# Mutating a minibinder against an HNH endonuclease

The target was an HNH endonuclease, or possibly one domain of it: MNLTQASVREILHYNPVSGDFYWKPRAKHLFADNRAALTWNKKYPGKKAGSPDNKGYLRINIGGKKFKSHRLAWLYMHGYWPDVIDHINGVKDDNRISNLRSVSFKENMKNMPLKSSSSTGVTGVEARKEHGFYVASLTVDGKRKYLGSFKLLDDAKQARKEANSLYGFHENHGRSQ

The starting design was a helical minibinder of 63 residues: MSDIEFYLKIFRGEAKKMSPEERKLTSEALKQEFKEENSDAPLFKEFEKEVDEILKKYEEKDQ

Predicted structure:
């Protein structure tokens, strides 16, 4: 199953304040037959989803695949898959959205040095070595905007350069766009 | 289970375990998600009323 924000929200309810997921009723097309659908939909909707793995992370089984709950929470709230998620308080099953942080850029703001903190040496472009791509992002009005993931570093740099020009000109035009 | 019954069952179960601030924030998030999933304004008003009645019950207990 290829999960998007929309497909996750169709099958699960997430409470960002508690960090809990609950099963929703499932459409019949997700089952081999109507009997399976009726049986499942009588048992699971409204129950908490997820169980701990051997390391203490919660996982939810969707379509025979196990997904980390904190990664699903990020997709649910932000609309894209994260690279690495950190639990701010160190509690691996505390998946409140306020306790989840993308491990990509926040450290620069805390320490105020940008030039030595990037794995690529380029502000707003971070390498995702485990996945073989680069992520470009830009902060506008205090909010981080995802610009895309790129297989080539030069493509990520170009996306950042174009975004700097676009958002800078937009802001300079008085936001009347 | 109807969409209203589903969300109310969840909220009732959560509300008894939450602080007043958590209940308020949860109710706001829940109403927003219901509105996004259901474009029927009368249905949303009914849901909003039911959630608010649950909140009022706990406000009376919290003193």
């Amino acid at each position: 199953m290829n999960l998007t924000q929309a497909s996750v929200r169709e099958i699960l309810h997430y409470n960002p304040v508690s960090g809990d997921f609950y099963w929703k009723p499932r459409a019949k097309h997700l089952f081999a037959d109507n009997r399976a659908a009726l049986t499942w939909n009588k048992k699971y909707p409204g129950k908490k989803a997820g169980s701990p793995d051997n390391k203490g992370y919660l996982r939810i089984n969707i379509g025979g695949k196990k997904f980390k709950s904190h990664r699903l929470a990020w997709l649910y709230m932000h609309g894209y898959w994260p690279d690495v998620i950190d639990h701010i308080n160190g509690v691996k099953d505390d998946n409140r959205i306020s306790n989840l942080r993308s491990v990509s850029f926040k450290e620069n703001m805390k320490n105020m040095p940008l030039k030595s903190s990037s794995s690529t040496g380029v502000t707003g472009v971070e390498a995702r070595k485990e996945h073989g791509f680069y992520v470009a992002s830009l902060t506008v009005d205090g909010k981080r905007k995802y610009l895309g993931s790129f297989k080539l570093l030069d493509d990520a740099k170009q996306a950042r350069k174009e975004a700097n020009s676009l958002y800078g000109f937009h802001e300079n035009h008085g936001r009347s766009q | 289970m109807s969409d209203i019954e589903f969300y109310l069952k969840i909220f009732r179960g959560e509300a008894k375990k939450m602080s007043p601030e958590e209940r308020k924030l949860t109710s706001e998030a829940l109403k927003q998600e219901f509105k996004e999933e259901n474009s029927d304004a009368p249905l949303f008003k009914e849901f909003e009323k039911e959630v608010d009645e649950i909140l009022k019950k706990y406000e009376e207990k919290d003193q």

The site centered on the target's strand residues His13, Asn15 and Tyr22, with nonpolar Pro16 and Val17 in a neighboring loop. Target helices supplied Arg9 and Tyr76, and further positive charge came from Lys24, Lys48 and Arg128. The binder faced this surface with its first two helices.

All binding outcomes and structures described here were computed, and none was measured. Each candidate introduced mutations into the best binder so far, called the baseline.

## Candidate 1

Isoleucine 10, which lay in the first helix against target Tyr22 and Gly46, was changed to valine. The candidate ranked far worse than the baseline and was dropped. It could not be placed reliably on the target. Valine is one carbon smaller, which may have loosened the packing in this particular sequence.

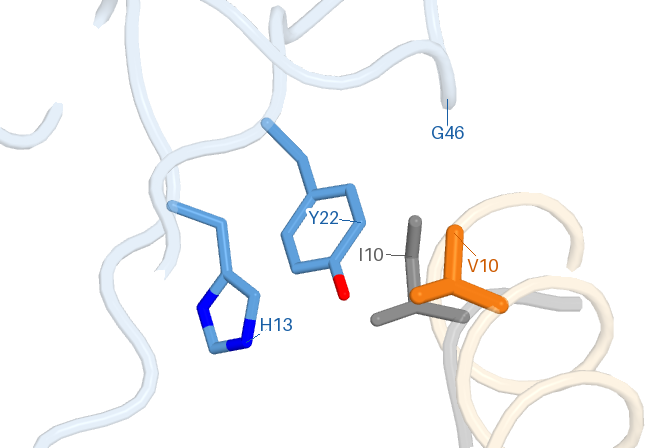
Isoleucine 10 to valine, overlaid on the baseline pose near target His13, Tyr22 and Gly46, with the old side chain gray, the new one orange and target residues blue. Dashes in these pictures mark polar contacts in a single prediction; the description keeps to bonds found in a majority of the models.

## Candidate 2

Phenylalanine 6 was changed to asparagine. Its ring had nestled among target His13, Trp23, Lys24, Pro25 and Gly46. The mutation was predicted to weaken binding greatly and was discarded. No dependable arrangement emerged, plausibly because a small polar amide cannot cover the surface that an aromatic ring buries.

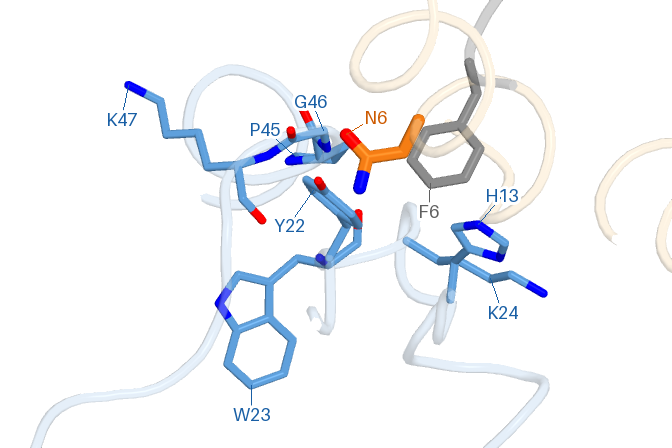
Phenylalanine 6 to asparagine, overlaid on the baseline pose amid target residues including His13, Trp23, Lys24 and Gly46.

## Candidate 3

In the second helix, glutamate 33 was changed to histidine. The glutamate had hydrogen-bonded to target His13 and Tyr76 and formed a salt bridge with Lys24. This candidate scored far below the baseline. Its position on the target was uncertain, though a bulky, rigid ring may have fitted poorly among these polar partners.

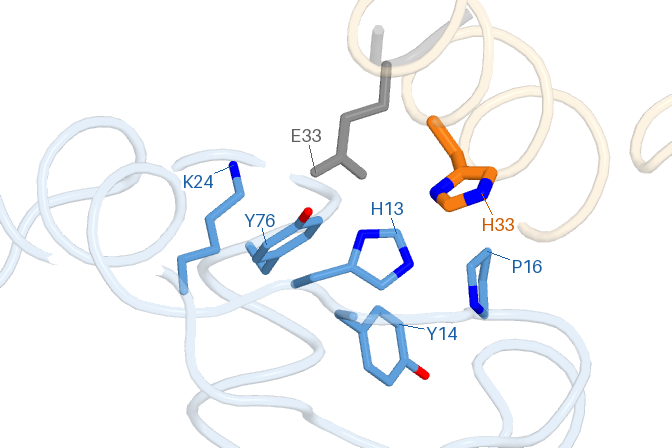
Glutamate 33 to histidine, with target His13, Tyr14, Pro16, Lys24 and Tyr76.

## Candidate 4

Three mutations came together: glutamate 14 to arginine, leucine 25 to glutamine and glutamate 36 to proline. Glu14 had hydrogen-bonded to target Asn15, Ser18 and Tyr22, Leu25 had grazed target Val17, and Glu36 had paired with target Arg9.

The result was a much poorer predicted binder, with no trustworthy placement. Arginine cannot accept hydrogen bonds as a carboxylate does, and proline tends to break helices, but the blame could not be apportioned.

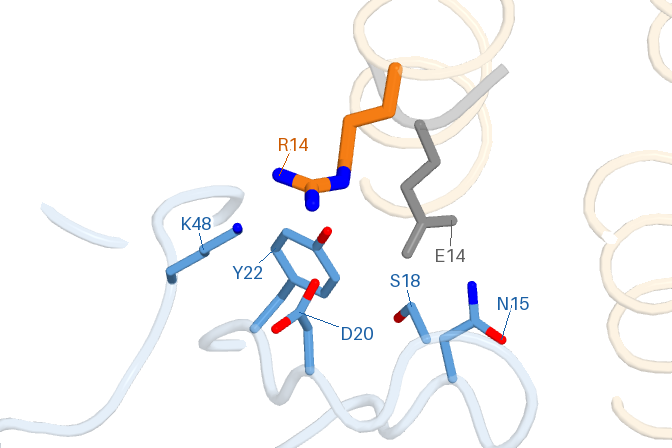
Glutamate 14 to arginine, overlaid on the baseline pose near target Asn15, Ser18, Asp20, Tyr22 and Lys48.

## Candidate 5

This candidate changed glutamate 22 to glutamine, leucine 30 to isoleucine and lysine 45 to alanine. Glu22 had rested on target Val17, Leu30 had brushed target His13, and Lys45, in the third helix, had no lasting target contact. The set was predicted to destabilize the complex severely. No reliable structure resulted, and the modest original contacts did not explain so large a loss.

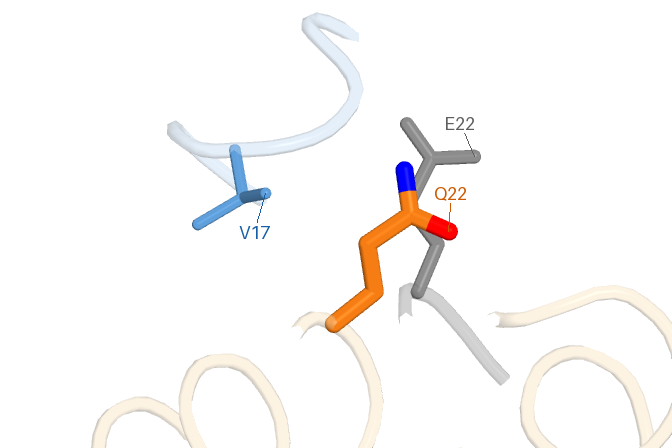
Glutamate 22 to glutamine, beside target Val17.

## Candidate 6

The mutations were phenylalanine 6 to tyrosine, alanine 29 to glutamate and glutamate 37 to aspartate. On the target, the old residues had met the patch around Trp23, the ring of Pro16 and the charge of Lys24, respectively.

The candidate ranked far worse, and its binding geometry was unresolved. An added hydroxyl in a snug site, a charge against proline or a shorter reach to lysine could each have contributed.

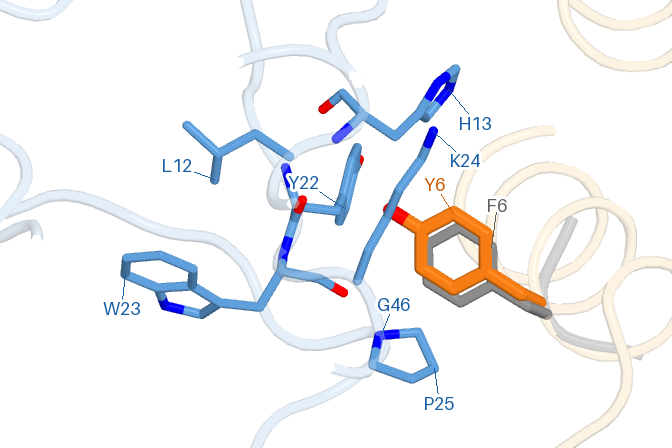
Phenylalanine 6 to tyrosine, overlaid on the baseline pose amid target residues including His13, Trp23, Lys24 and Pro25.

## Candidate 7

Here the changes were glutamate 14 to arginine, glutamate 33 to lysine and glutamate 37 to threonine. Glu14 had bonded to target Asn15, Ser18 and Tyr22, while the other two shared target Lys24 as a salt-bridge partner. Predicted binding weakened sharply, and the starting design remained the baseline. No credible placement was found, perhaps because the binder now offered positive charge to a site already rich in it.

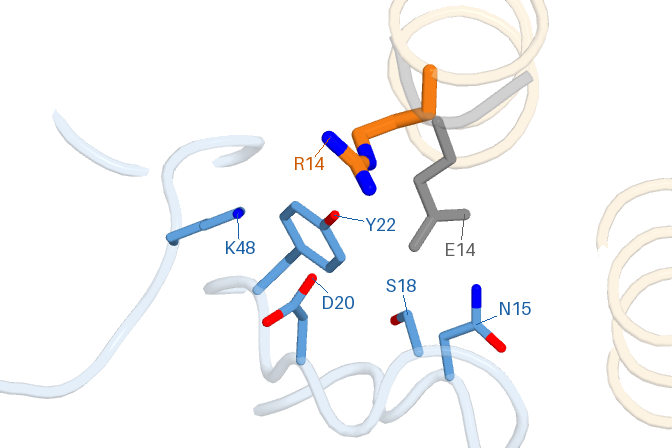
Glutamate 14 to arginine, superimposed on the baseline pose with target Asn15, Ser18, Asp20, Tyr22 and Lys48.

## Candidate 8

Glutamate 33, the partner of target His13, Lys24 and Tyr76, was changed to asparagine. The candidate scored above the baseline and replaced it.

Asn33 only brushed target Arg9, Tyr14 and Tyr76, but the binder shifted so that its Glu37 lay against target Arg9 and hydrogen-bonded to Tyr76. The gain may have come from this resettling, which a compact amide could have allowed more readily than histidine.

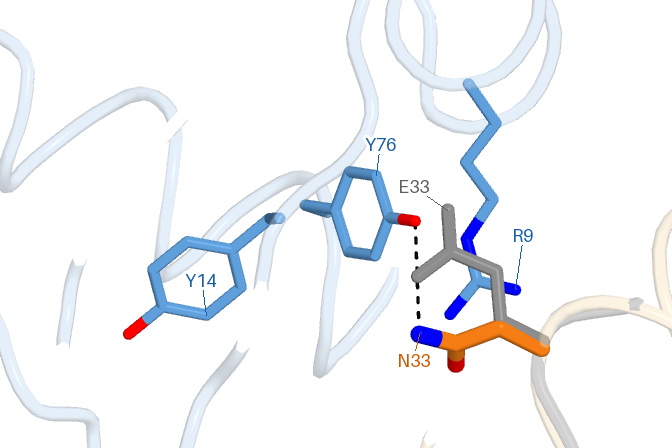
Glutamate 33 to asparagine near target Arg9, Tyr14 and Tyr76, with the old binder overlaid on the new pose.

## Candidate 9

This candidate combined isoleucine 10 to leucine, leucine 30 to isoleucine and glutamate 36 to alanine. Ile10 had contacted target Tyr22 and Gly46, Leu30 had skimmed target His13, and Glu36 had formed a salt bridge with target Arg9.

It ranked worse and was set aside. In a shifted pose, Leu10 met target His13 and Tyr22, Ile30 stayed peripheral, and Ala36 gave up the salt bridge. Binder Phe6 also lost its contact with target Trp23. The losses may have outweighed a new hydrogen bond from Asn33 to the backbone of target Tyr14.

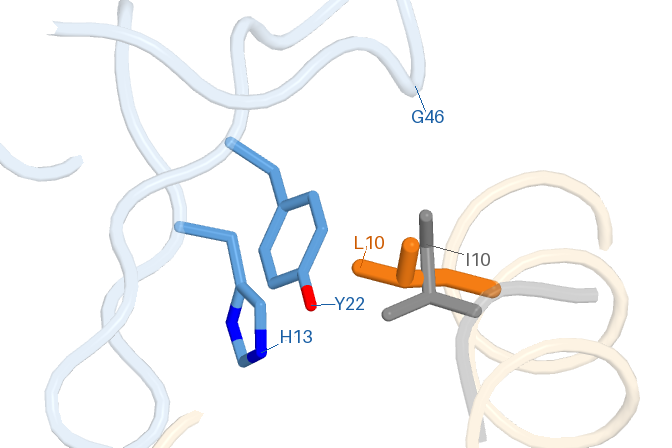
Isoleucine 10 to leucine, with target His13, Tyr22 and Gly46.

## Candidate 10

Alanine 29, which sat against target Pro16, was changed to valine. The mutation was predicted to stabilize the complex and was carried forward alongside Asn33.

Val29 kept the contact, probably covering the nonpolar proline ring more fully. As the binder moved, its Glu14 and Thr26 gained hydrogen bonds to target Ser18 and Asn15, respectively, while Tyr7 parted from target Lys24 and Glu37 from target Arg9.

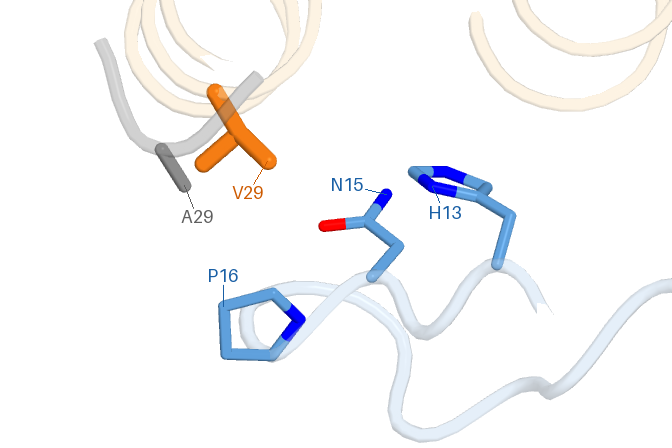
Alanine 29 to valine, with target His13, Asn15 and Pro16.

## Candidate 11

The mutations were lysine 9 to methionine, glutamate 14 to aspartate and valine 29 to histidine. Lys9 had grazed target Pro45 and Gly46, Glu14 had bonded to target Asn15, Ser18 and Tyr22, and Val29 had covered target Pro16.

This was a poorer predicted binder and was not kept. Met9 remained marginal, while His29 contacted target Pro16 and Met77 and bonded to the backbone of Tyr14. The shorter Asp14 no longer reached target Ser18, one possible cause among the combined changes.

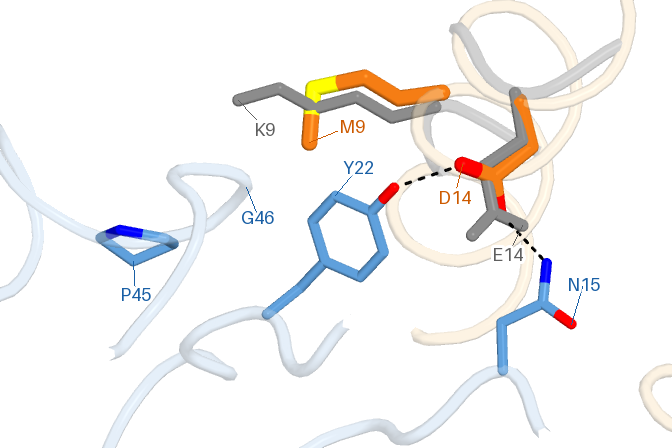
Glutamate 14 to aspartate and lysine 9 to methionine near target Asn15, Tyr22, Pro45 and Gly46, with the old binder overlaid on the new pose.

## Candidate 12

Next came glutamate 14 to methionine, glutamate 36 to serine and glutamate 37 to arginine. Glu14 had held its hydrogen-bond network, Glu36 had lightly touched target Arg9, and Glu37 had paired with target Lys24. The candidate scored far below the baseline and lacked a well-defined pose. Methionine probably could not sustain the network, and arginine may have been repelled by the target's lysine.

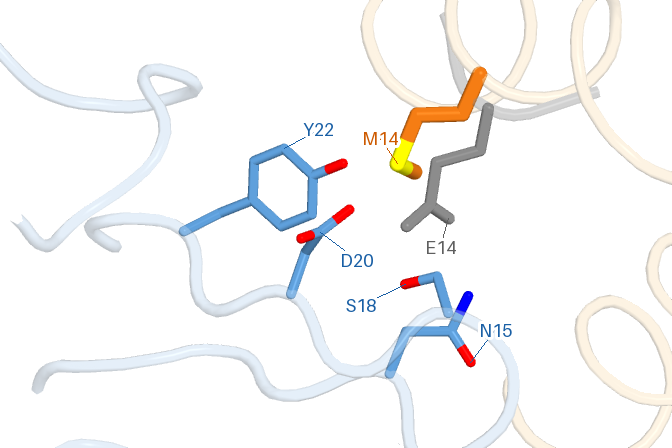
Glutamate 14 to methionine, overlaid on the baseline pose near target Asn15, Ser18, Asp20 and Tyr22.

## Candidate 13

This candidate changed isoleucine 10 to valine, leucine 30 to isoleucine and asparagine 33 to glutamate. In the baseline, Ile10 lay against target His13 and Tyr22, Leu30 brushed that histidine, and Asn33 hydrogen-bonded to it.

The combination ranked better and became the baseline. Val10 kept target Tyr22, Ile30 remained a light contact, and Glu33 bonded to target His13 and Tyr76. A shift also brought binder Phe6 against target Tyr22.

Val10 alone had fared badly, and Glu33 had earlier been outranked by asparagine. Their value therefore seemed to depend on their surroundings, which now included Val29 and Ile30, and no single mutation could take the credit.

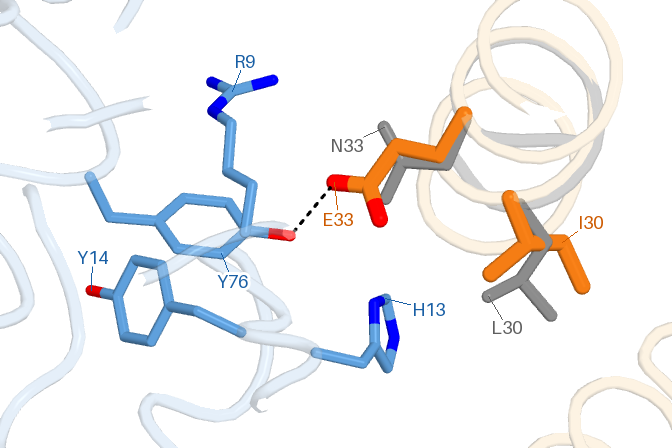
Asparagine 33 to glutamate and leucine 30 to isoleucine near target Arg9, His13, Tyr14 and Tyr76, with the old binder overlaid on the new pose.

## Candidate 14

Leucine 25, which by now leaned on target Arg128, was changed to glutamate. The mutation was predicted to weaken binding greatly. Glu25 formed no salt bridge with the arginine and merely grazed target Val17, while Phe6 slipped off target Tyr22. The leucine had probably supplied packing that a carboxylate could not replace, despite the complementary charge.

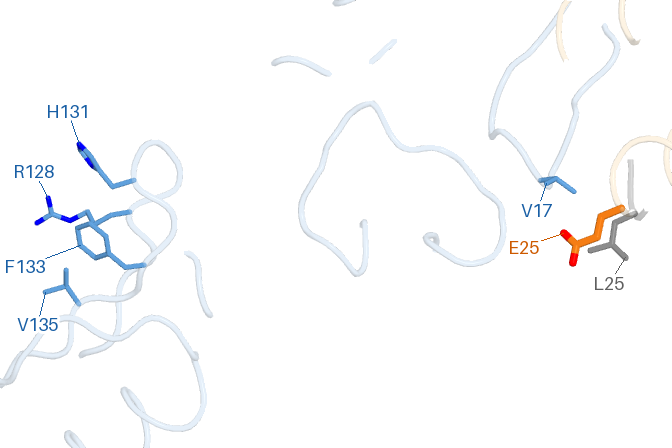
Leucine 25 to glutamate, with target Val17, Arg128, His131, Phe133 and Val135.

## Candidate 15

Serine 19, a loop residue without a persistent target partner, was changed to asparagine. The candidate ranked about level with the baseline, which was retained. Although the pose moved, Asn19 also stayed clear of the target, consistent with a tolerated polar exchange outside the interface.

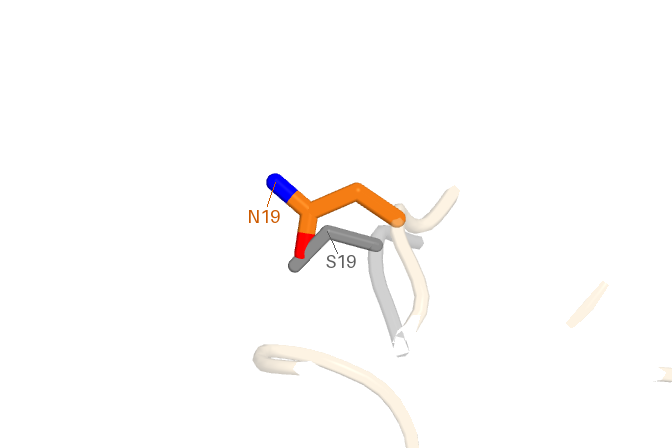
Serine 19 to asparagine, with no target residue near enough to draw.

## Candidate 16

The mutations were glycine 13 to aspartate, leucine 25 to glutamate and phenylalanine 47 to leucine. Of the old residues, only Leu25 had consistently touched the target, at Arg128. The set scored far below the baseline. Glu25 again only skimmed target Val17, and Asp13 and Leu47 found no stable partners. Glu25 could have accounted for the loss, leaving the other effects unknown.

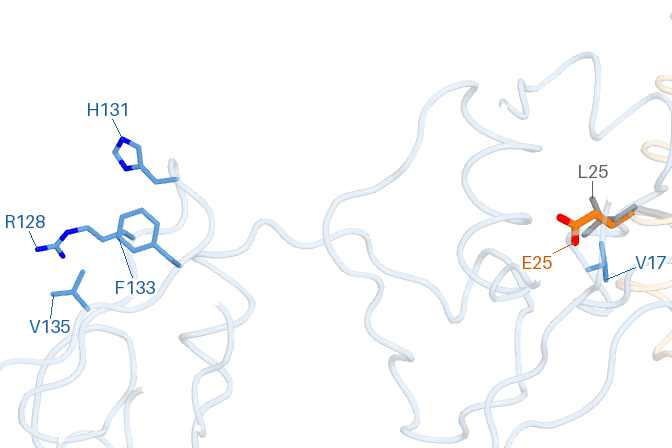
Leucine 25 to glutamate, near target Val17, Arg128, His131, Phe133 and Val135.

## Candidate 17

Phenylalanine 11, in the first helix and without regular target contact, was changed to methionine. A much poorer predicted binder resulted. Met11 likewise made no lasting contact, so direct interactions did not explain the result. The pose did shift, and the ring may have helped hold the binder's own helices in position.

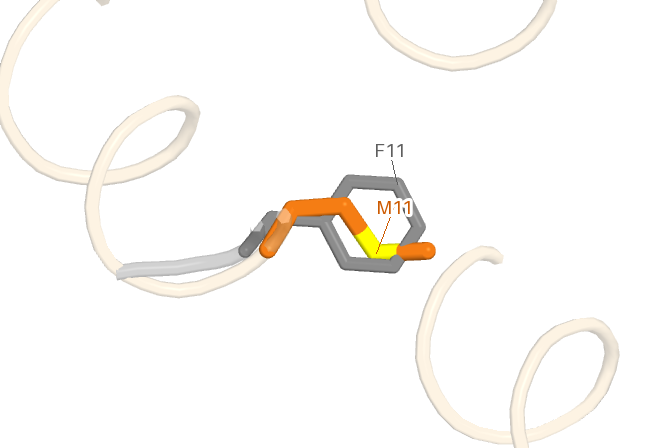
Phenylalanine 11 to methionine, with no target residue close enough to show.

## Candidate 18

The second helix received glutamate 21 to aspartate, leucine 25 to asparagine and lysine 35 to serine. Leu25 had rested against target Arg128, while the others had no settled target partners. These mutations were predicted to destabilize the complex severely, and the binder could not be positioned with confidence. Another polar replacement for Leu25 was a likely contributor, though it was not tested alone.

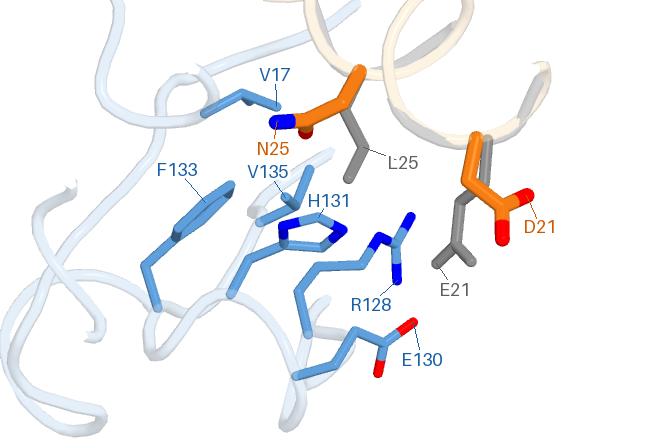
Leucine 25 to asparagine and glutamate 21 to aspartate, overlaid on the baseline pose near target residues including Val17, Arg128 and His131.

## Candidate 19

Glutamate 37, which formed a salt bridge with target Lys24, was changed to tryptophan. The candidate ranked worse and was dropped. Trp37 lay against target Arg9 in a shifted pose, but this packing apparently did not repay the loss of the charge pair.

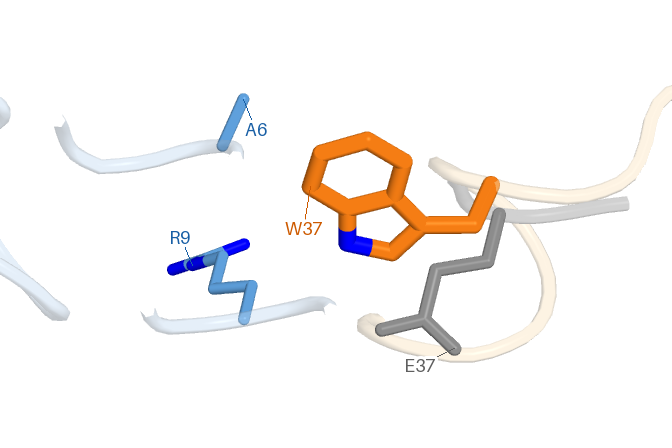
Glutamate 37 to tryptophan near target Ala6 and Arg9, with the old binder overlaid on the new pose.

## The final design

Candidate 13 was the best design overall: MSDIEFYLKVFRGEAKKMSPEERKLTSEVIKQEFKEENSDAPLFKEFEKEVDEILKKYEEKDQ

It ranked far better than the start and had a confidently predicted interface. Its net mutations were isoleucine 10 to valine, alanine 29 to valine and leucine 30 to isoleucine, since position 33 had returned to glutamate.

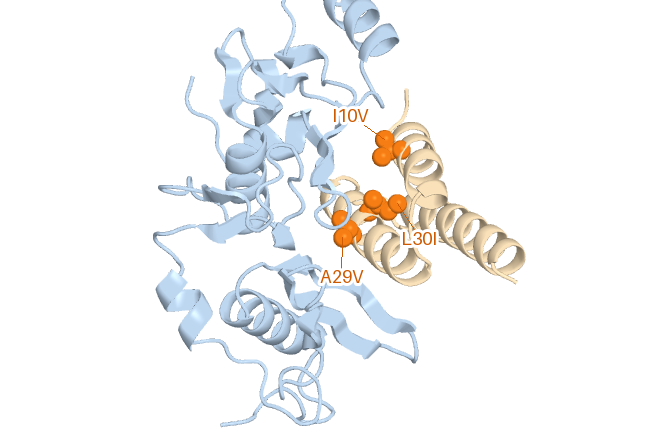
The final complex, with the target pale blue, the binder pale orange and side chains that differ from the start as orange spheres.

## What this target wants from a binder

On the first helix, the predictions favored phenylalanine at position 6, against target His13 and the stretch from Tyr22 to Pro25. They also favored an aliphatic residue at 10, whose best size depended on context. Glutamate at 14 bonded to target Asn15, Ser18 and Tyr22 despite nearby Asp20, and every replacement ranked lower, though always alongside other mutations.

On the second helix, they favored leucine at 25 against target Arg128, valine at 29 against target Pro16 and glutamate at 37 opposite target Lys24. Position 33 suited glutamate or asparagine near target His13 and Tyr76, depending on the surrounding sequence.

The clearest changes to avoid were asparagine at 6, methionine at 11, glutamate at 25, histidine at 33 and tryptophan at 37. Combinations that turned interface acids into basic residues also fared badly. Overall, the predictions favored small adjustments in nonpolar packing that preserved the aromatic anchor and the acidic contacts.